# Substitutions in a minibinder against a bacterial MpsC domain protein

The target is a bacterial Na+-translocating membrane potential-generating system MpsC domain-containing protein.

Target sequence: MTKGQIEAKISEAVSKFEIEYMGRGPKQIKTIITEDIIVVRLIGFLSPTEKKLAQTKEGIELIKKVRATLFENAKDDLANLIKQVIDVDIAGIYSDVNTVNGEKVIVITLNENLEKKLSQ

Starting binder sequence: GLLERLERAAQNIVDALRDVLRIKWDVDDILKEYGLSIDTFTKIIITVLKILLSIYDILQEAIRKAEEAENQ

Modelled complex:
């Protein structure tokens, strides 16, 4: 499979993960594989209620805490879904929500250079 | 035992957080479709989320203490 085809499959896996474990999927997902890192941007992630909460510092902290709690509980399940798409080991998974623009980023670090491996 | 029961309770709180978010999304969709105010619903959601997180934090601290006791 090409690098672009793998990126699309990762986006599908992350979308399924978000629906099942985080409550609802994003409006749009963009995935980039570069060297030994996968970067996934989730666009249209925050609901209207969460956007209203994000108008205060306390609301931002609440959104981040809730989302972090859910993500940490399900992180291994995300890793398992990603491993079905790629055949390299995952070194780490990180995420954060940007409450200003309603985007989420997931960064997956790998134990080897997947981009090179896919270019053969 | 005690640790298993605490961990199961913590998982139930995580499941409840997820369910609250799903309900929130469903209600947000309705409010958006009909142009209705989200103010009261937002206040309810904030209160529910804060309660669940407080219970979760209490359970996580109890789990840490139970793990420490078992490792001694």
């Amino acid at each position: 499979m090409t690098k672009g085809q793998i990126e699309a499959k990762i986006s599908e896996a992350v979308s399924k993960f978000e629906i099942e474990y985080m409550g609802r999927g994003p409006k749009q997902i963009k995935t980039i594989i570069t060297e030994d890192i996968i970067v996934v941007r989730l666009i249209g992630f925050l609901s209207p209620t969460e956007k209203k909460l994000a108008q205060t510092k306390e609301g931002i902290e609440l959104i981040k805490k809730v989302r972090a709690t859910l993500f940490e509980n399900a992180k291994d399940d995300l890793a398992n879904l990603i491993k079905q798409v790629i055949d390299v080991d995952i070194a780490g998974i990180y995420s954060d929500v940007n409450t200003v623009n309603g985007e989420k980023v997931i960064v997956i670090t790998l134990n080897e250079n997947l981009e090179k491996k896919l270019s053969q | 035992g005690l640790l298993e029961r605490l961990e199961r309770a913590a998982q139930n709180i995580v499941d409840a957080l997820r369910d609250v978010l799903r309900i929130k999304w469903d209600v947000d969709d309705i409010l958006k479709e009909y142009g209705l105010s989200i103010d009261t619903f937002t206040k309810i959601i904030i209160t529910v989320l804060k309660i669940l997180l407080s219970i979760y934090d209490i359970l996580q601290e109890a789990i840490r203490k139970a793990e420490e006791a078992e490792n001694q």

All structures here are computed rather than measured, as is every verdict on whether a substitution strengthens, weakens or preserves binding.

## Q11E

Gln11, on the binder's first helix, hydrogen-bonds to the target's Asn73, and this mutant turns its amide into a carboxylate. Computed binding goes down sharply from that of the starting design, which remains the running best. The mutant cannot be placed reliably on the target. Glutamate has nearly the shape of glutamine, so the likely problem is the added charge or the loss of a hydrogen-bond donor.

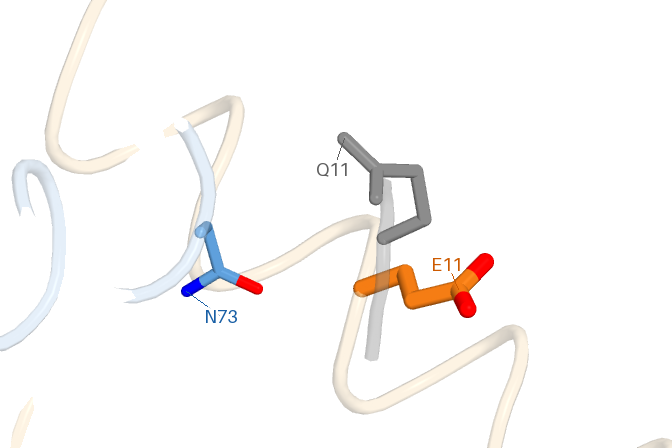
Q11E beside the target's Asn73, with the old side chain in gray, the new one in orange and the target residue in blue. The close-ups each come from a single predicted structure, whose polar contacts are dashed; a bond that most other predictions lack is treated as absent in the text.

## Y56D

On the binder's second helix, Tyr56 rests against the target's Thr69. Replacing it with aspartate is predicted to diminish binding. No trustworthy model of the complex emerges, but a short, charged side chain probably cannot cover the threonine as an aromatic ring does.

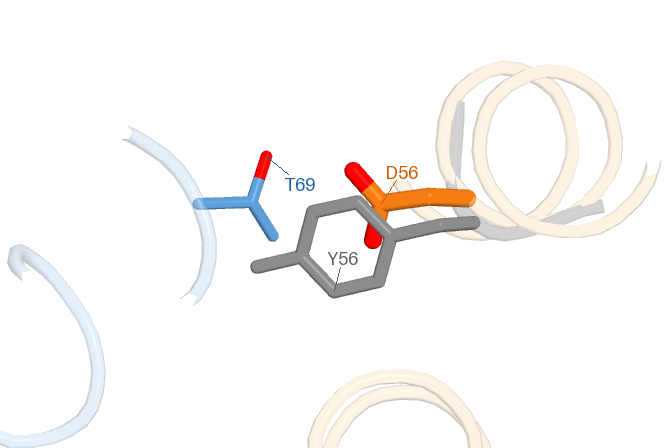
Y56D and the target's Thr69, with the mutant laid onto the starting pose.

## D28N and I46M

The binder's Asp28, in the first helix, hydrogen-bonds to the target's Ser47 and Thr49, including the Thr49 backbone, and touches Pro48. Ile46, in the second helix, lies against the target's Leu53 and Leu62. Changing them to asparagine and methionine is strongly disfavored by the calculation, and the binder's position becomes uncertain. A neutral amide may accept those hydrogen bonds less well than a carboxylate, although the effects of the two substitutions cannot be separated.

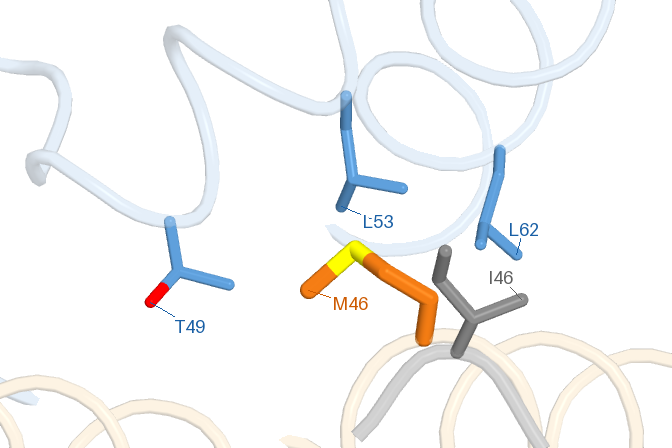
I46M superimposed on the starting pose, with the target's Thr49, Leu53 and Leu62.

## Q11T and D29V

Threonine replaces the binder's Gln11, the partner of target Asn73, while valine replaces Asp29, which forms a salt bridge with target Arg24. Predicted binding is greatly reduced, with no dependable structure to inspect. Threonine may be too short to reach Asn73, and valine cannot pair with a charge. Both are also β-branched, which tends to suit helices poorly, so either could contribute.

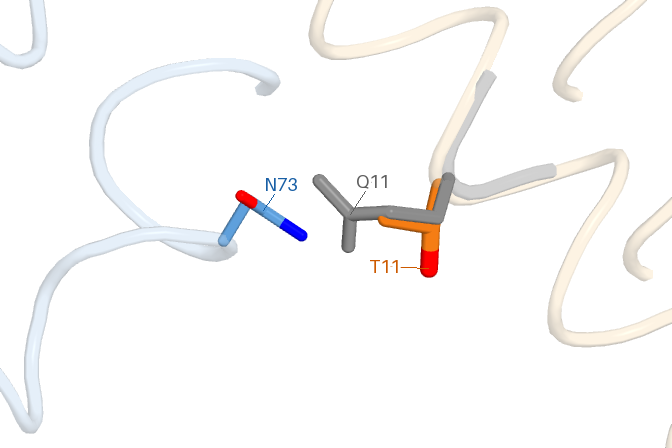
Q11T near the target's Asn73, overlaid on the starting pose.

## D39T and I45L

In the binder's second helix, Asp39 makes a salt bridge with the target's Lys52, whereas Ile45 has no consistent partner on the target. Threonine and leucine at these positions are predicted to destabilize the complex. The new contacts are unresolved. Losing the charge pair is a plausible cause, but an effect of leucine on the binder's own packing cannot be excluded.

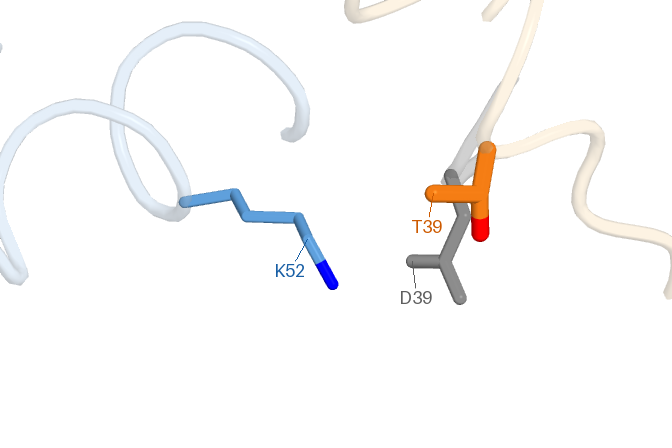
D39T and the target's Lys52, with the mutant placed in the starting pose.

## I38D

Ile38, in the binder's second helix, sits against the target's Pro48 and Lys52 and here becomes aspartate. Computed binding goes down, and the calculation settles on no clear arrangement. A nearby lysine might seem to invite an acid, but the cost of stripping water from a carboxylate next to the proline may outweigh that attraction.

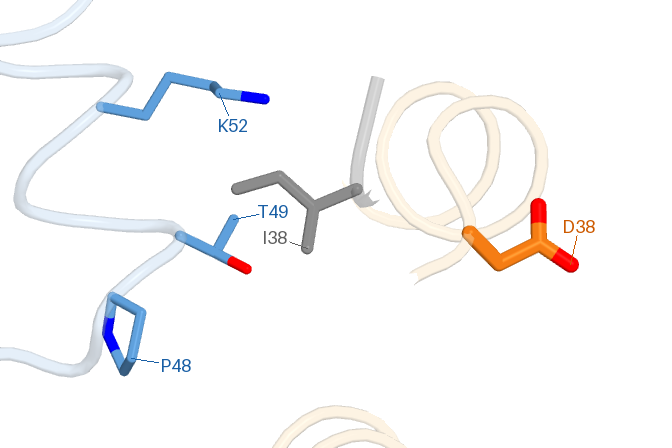
I38D with the target's Pro48, Thr49 and Lys52.

## Q11K

Lysine takes the place of the binder's Gln11, putting a positive charge where an amide hydrogen-bonds to target Asn73. The substitution is predicted to diminish binding greatly, and it yields no reliable complex. Since both charges fare badly here, the likeliest reading is that Asn73 prefers a neutral partner able both to donate and to accept hydrogen bonds.

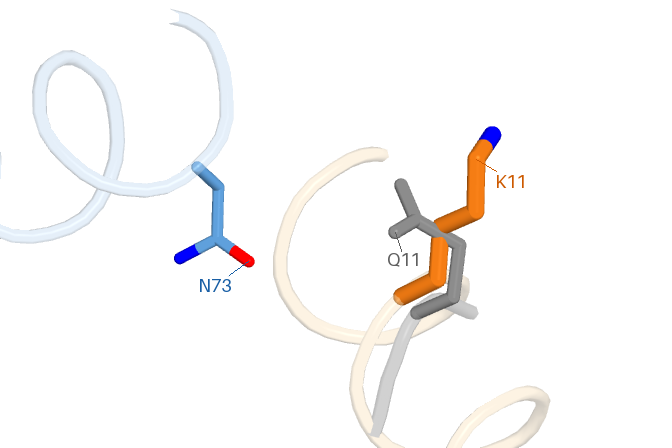
Q11K next to the target's Asn73.

## K50Y

The binder's Lys50, on the second helix, leans on the target's Leu62. Tyrosine in its place is heavily disfavored by the calculation. Without a credible bound structure, the reason is tentative: the rigid ring may fit worse than a flexible chain, and the positive charge may be useful near the target's Glu58.

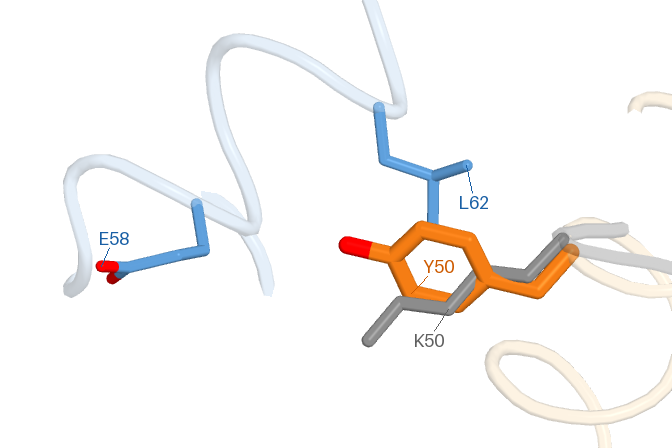
K50Y with the target's Glu58 and Leu62.

## W25E and I45Y

Trp25, on the binder's first helix, spreads across the target loop residues Arg24, Phe45, Leu46 and Ser47. It becomes glutamate, while the binder's Ile45, with no lasting target contact, becomes tyrosine. Computed binding falls steeply, and the mode of binding is left undefined. Removing a broad aromatic surface could well explain this, though the bulkier residue at position 45 may share the responsibility.

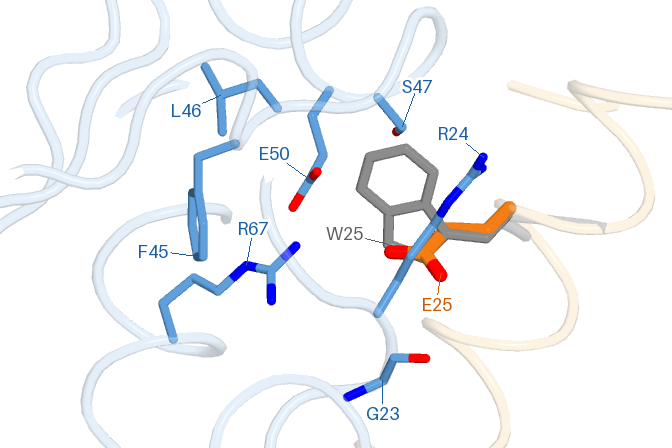
W25E laid onto the starting pose, among the target's Gly23, Arg24, Phe45, Leu46, Ser47, Glu50 and Arg67.

## D39Y

This mutant exchanges only the binder's Asp39, the salt-bridge partner of target Lys52, for tyrosine. It is predicted to destabilize the complex severely, and its contacts cannot be read with confidence. Taken with the mutant containing D39T, it suggests that the negative charge matters here. The large ring may add a steric cost.

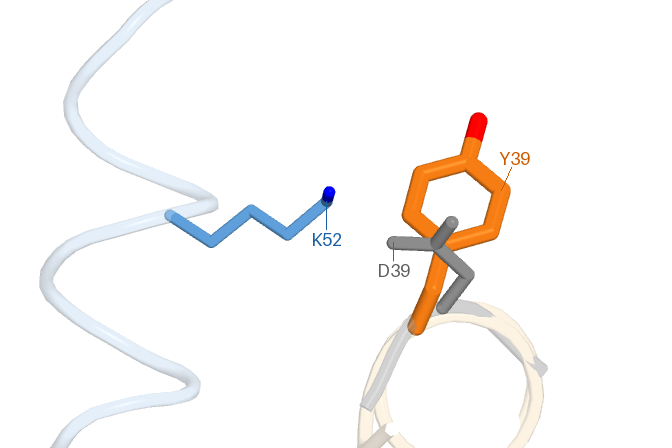
D39Y beside the target's Lys52, superimposed on the starting pose.

## I46E

The binder's Ile46 meets the nonpolar side chains of target Leu53 and Leu62, and glutamate now replaces it. The substitution is predicted to boost binding greatly, and this mutant becomes the running best.

Glu46 lies against the same leucines, so the contacts alone do not explain the gain. Its methylene groups may preserve the packing while the carboxylate reaches water or interacts with the binder's own Lys50, one helical turn away.

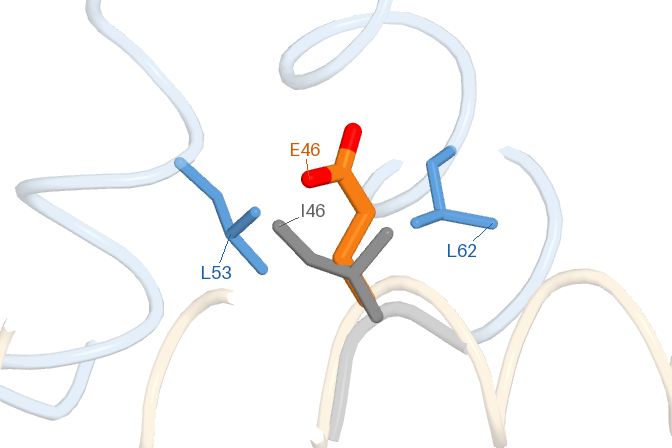
I46E against the target's Leu53 and Leu62.

## I45T

With Glu46 carried forward, threonine replaces the binder's Ile45, which still has no persistent contact with the target. Predicted binding is reduced relative to the running best. Thr45 does touch the target's Thr49, so an added contact is no guarantee of improvement. The smaller, more polar side chain may give less support to the binder's own fold.

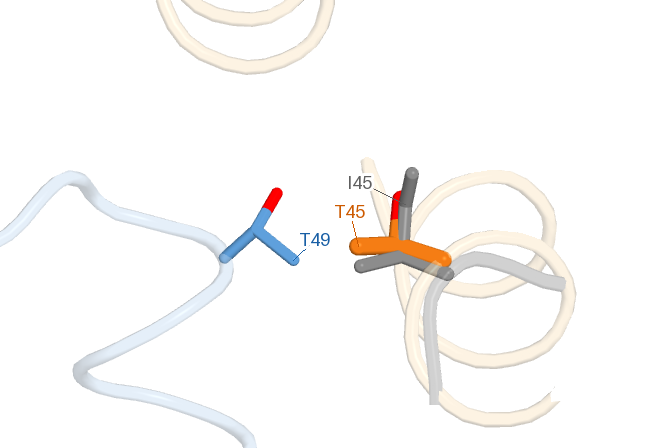
I45T and the target's Thr49.

## W25F and D28L

In the running best, Trp25 covers the target's Arg24, Leu46 and Ser47, and Asp28 hydrogen-bonds to target Ser47 and Thr49 while touching Pro48. With phenylalanine and leucine in their places, computed binding drops by a wide margin.

Neither new residue keeps a regular contact, and the binder shifts on the target. Its Leu21 leaves target Leu70, and its Lys24 loses target Ser47 and Thr49. These wider losses suggest that Trp25, Asp28 or both hold the first helix in position.

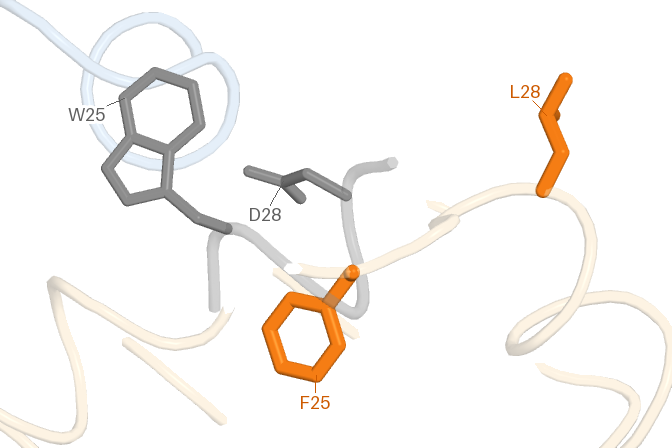
W25F and D28L, with the previous binder laid onto the new pose and no target residue near enough to draw.

## D29L

Leucine replaces the binder's Asp29, removing the charge that pairs with target Arg24. Predicted binding is essentially unchanged, and the substitution is not carried forward.

Leu29 only grazes Arg24, and the binder's Leu21 loses contact with target Leu70. Meanwhile the binder's Arg22 gains hydrogen bonds to the target backbone at Ile19 and Gly23. These may offset the losses, or the salt bridge may contribute little in the first place.

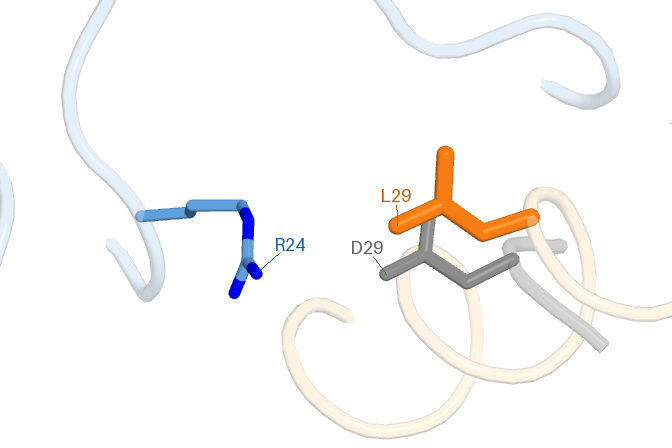
D29L near the target's Arg24.

## D28A and D39P

Alanine replaces the binder's Asp28, which engages target Ser47, Pro48 and Thr49. Proline replaces Asp39, which lies against target Lys52 and pairs with its charge. The calculation strongly disfavors this mutant and finds no convincing placement for it. Both carboxylates are gone, and proline can distort a helix, so there are several plausible causes and none is isolated.

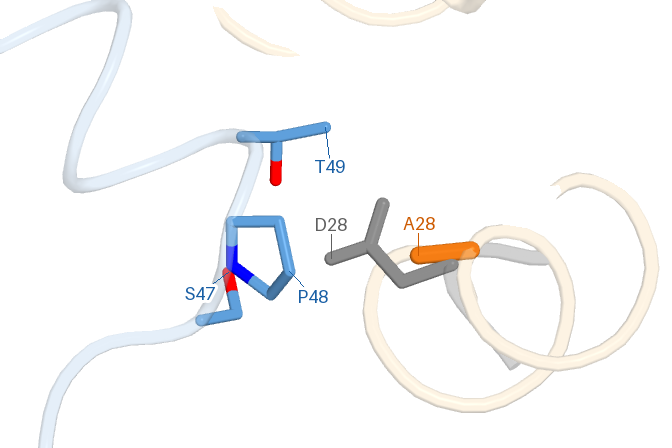
D28A overlaid on the running best's pose, with the target's Ser47, Pro48 and Thr49.

## R22L and D29E

Arg22, in the binder's first helix, hydrogen-bonds to the backbone of target Glu20 and touches Gly23. It becomes leucine, while the binder's Asp29, paired with target Arg24, lengthens to glutamate. Together they are predicted to diminish binding.

Glu29 keeps the salt bridge and Leu22 still meets Gly23, but the bond to Glu20 disappears, as does the one from binder Arg18 to the backbone of target Tyr21. The lost backbone bonds seem the likelier cause, though neither substitution is tested alone.

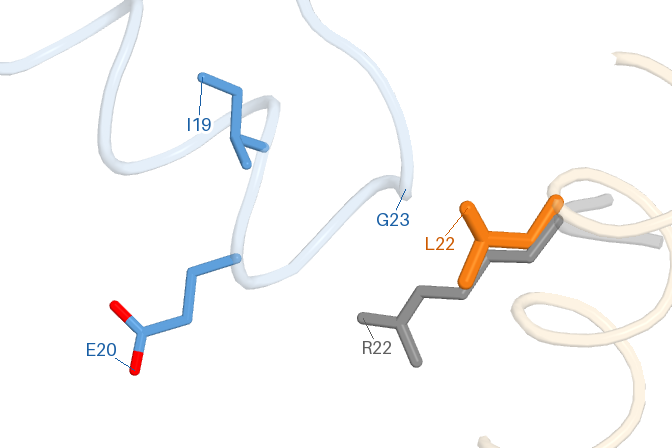
R22L with the target's Ile19, Glu20 and Gly23.

## L17G and E46D

The binder's Leu17, on the first helix, contacts target Val66, and its Glu46 contacts target Leu53 and Leu62. Shortening them to glycine and aspartate sends computed binding far down.

Gly17 merely brushes target Leu70, and Asp46 retains Leu53 but not Leu62. A new hydrogen bond from binder Arg18 to target Asn73 does not make up the difference. Lost packing and a less stable helix could both contribute, since each new residue is a poorer helix former than the old one.

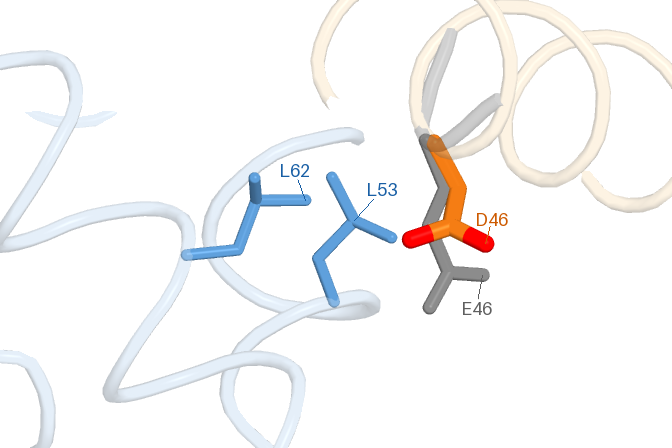
E46D beside the target's Leu53 and Leu62.

## K24T and L53M

Lys24, on the binder's first helix, hydrogen-bonds to target Ser47, touches Thr49 and Glu50, and forms a salt bridge with Glu50, while lying near the like charge of target Arg67. The binder's Leu53, on the second helix, rests on target Lys65 and Val66. With threonine at 24 and methionine at 53, predicted binding is greatly improved, and the mutant becomes the running best.

Thr24 keeps only the Thr49 contact, and Met53 has the same partners as the leucine. The binder's Leu21 trades target Leu70 for Glu50 and Arg67, its Arg22 gains a hydrogen bond to the backbone of target Ile19, and its Glu46 loses target Leu62. Removing the lysine may relieve repulsion and make room for Leu21, while flexible methionine may fit its site better. The gain belongs to the pair.

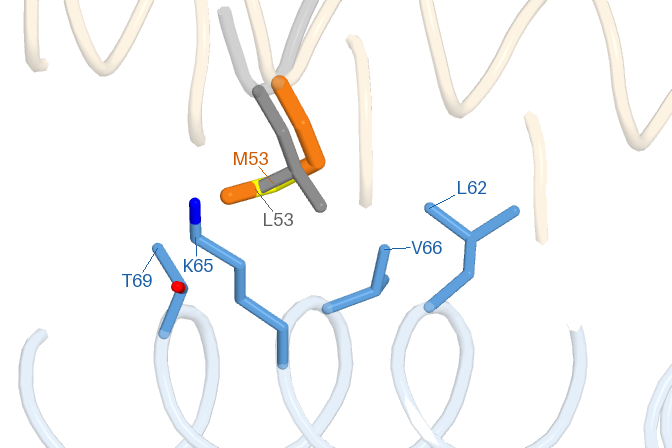
L53M among the target's Leu62, Lys65, Val66 and Thr69.

## I38N

In the binder carrying Thr24, Glu46 and Met53, asparagine replaces Ile38, which contacts target Pro48 and Lys52. Computed binding stays about level, and the running best keeps its isoleucine.

Asn38 makes only a glancing contact with Lys52, and the binder's Asp39 no longer nestles against that lysine. The packing at position 38 thus appears dispensable here. The penalty for I38D may owe more to charge, although that mutant has a different background.

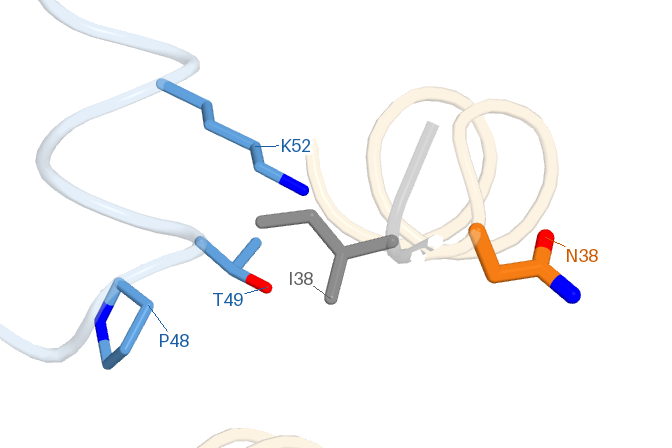
I38N with the target's Pro48, Thr49 and Lys52.

## The design with K24T, I46E and L53M

The best design overall carries K24T, I46E and L53M. Its predicted binding is far better than that of the starting design, and its interface is modelled with confidence.

Final binder sequence: GLLERLERAAQNIVDALRDVLRITWDVDDILKEYGLSIDTFTKIIETVLKILMSIYDILQEAIRKAEEAENQ

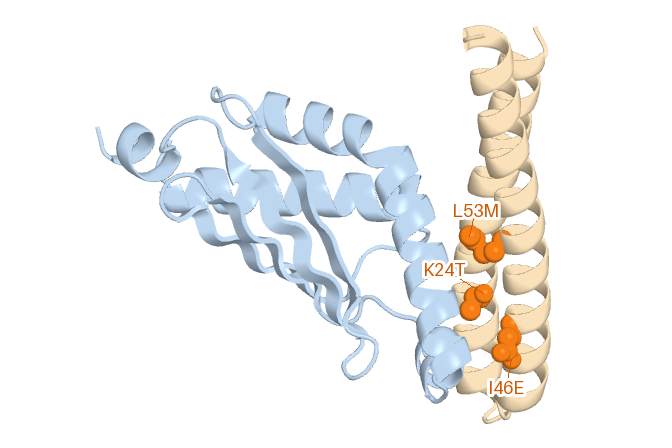
The whole final complex, with the target in pale blue, the binder in pale orange and the side chains that differ from the start as orange spheres.

## What this target wants from a binder

On the binder's first helix, the predictions favor a neutral amide at position 11, facing target Asn73. They also favor keeping the broad ring of Trp25 on the target's loops, the carboxylate of Asp28 at target Thr49, and Arg18 and Arg22 bonded to the target backbone between Ile19 and Gly23. Nonpolar Leu17 supplies packing against target Val66. Apart from position 11, this evidence comes from paired substitutions.

On the second helix, the predictions favor an acid at 39 for target Lys52, glutamate at 46 against target Leu53, and the ring of Tyr56 on target Thr69. Lysine is preferred to tyrosine at 50, where in the final model it touches target Leu62 and pairs with Glu58, perhaps easing the repulsion between that glutamate and the binder's Glu46. A small threonine at 24 and a flexible methionine at 53 are best kept together.

The calculations argue against a charge at binder position 11, aspartate at 38 or 56, tyrosine at 39 and threonine at 45. Mutants that put glycine or proline in the helices are also disfavored. Positions 29 and 38 offer the clearest freedom, accepting leucine and asparagine respectively with little change in predicted binding.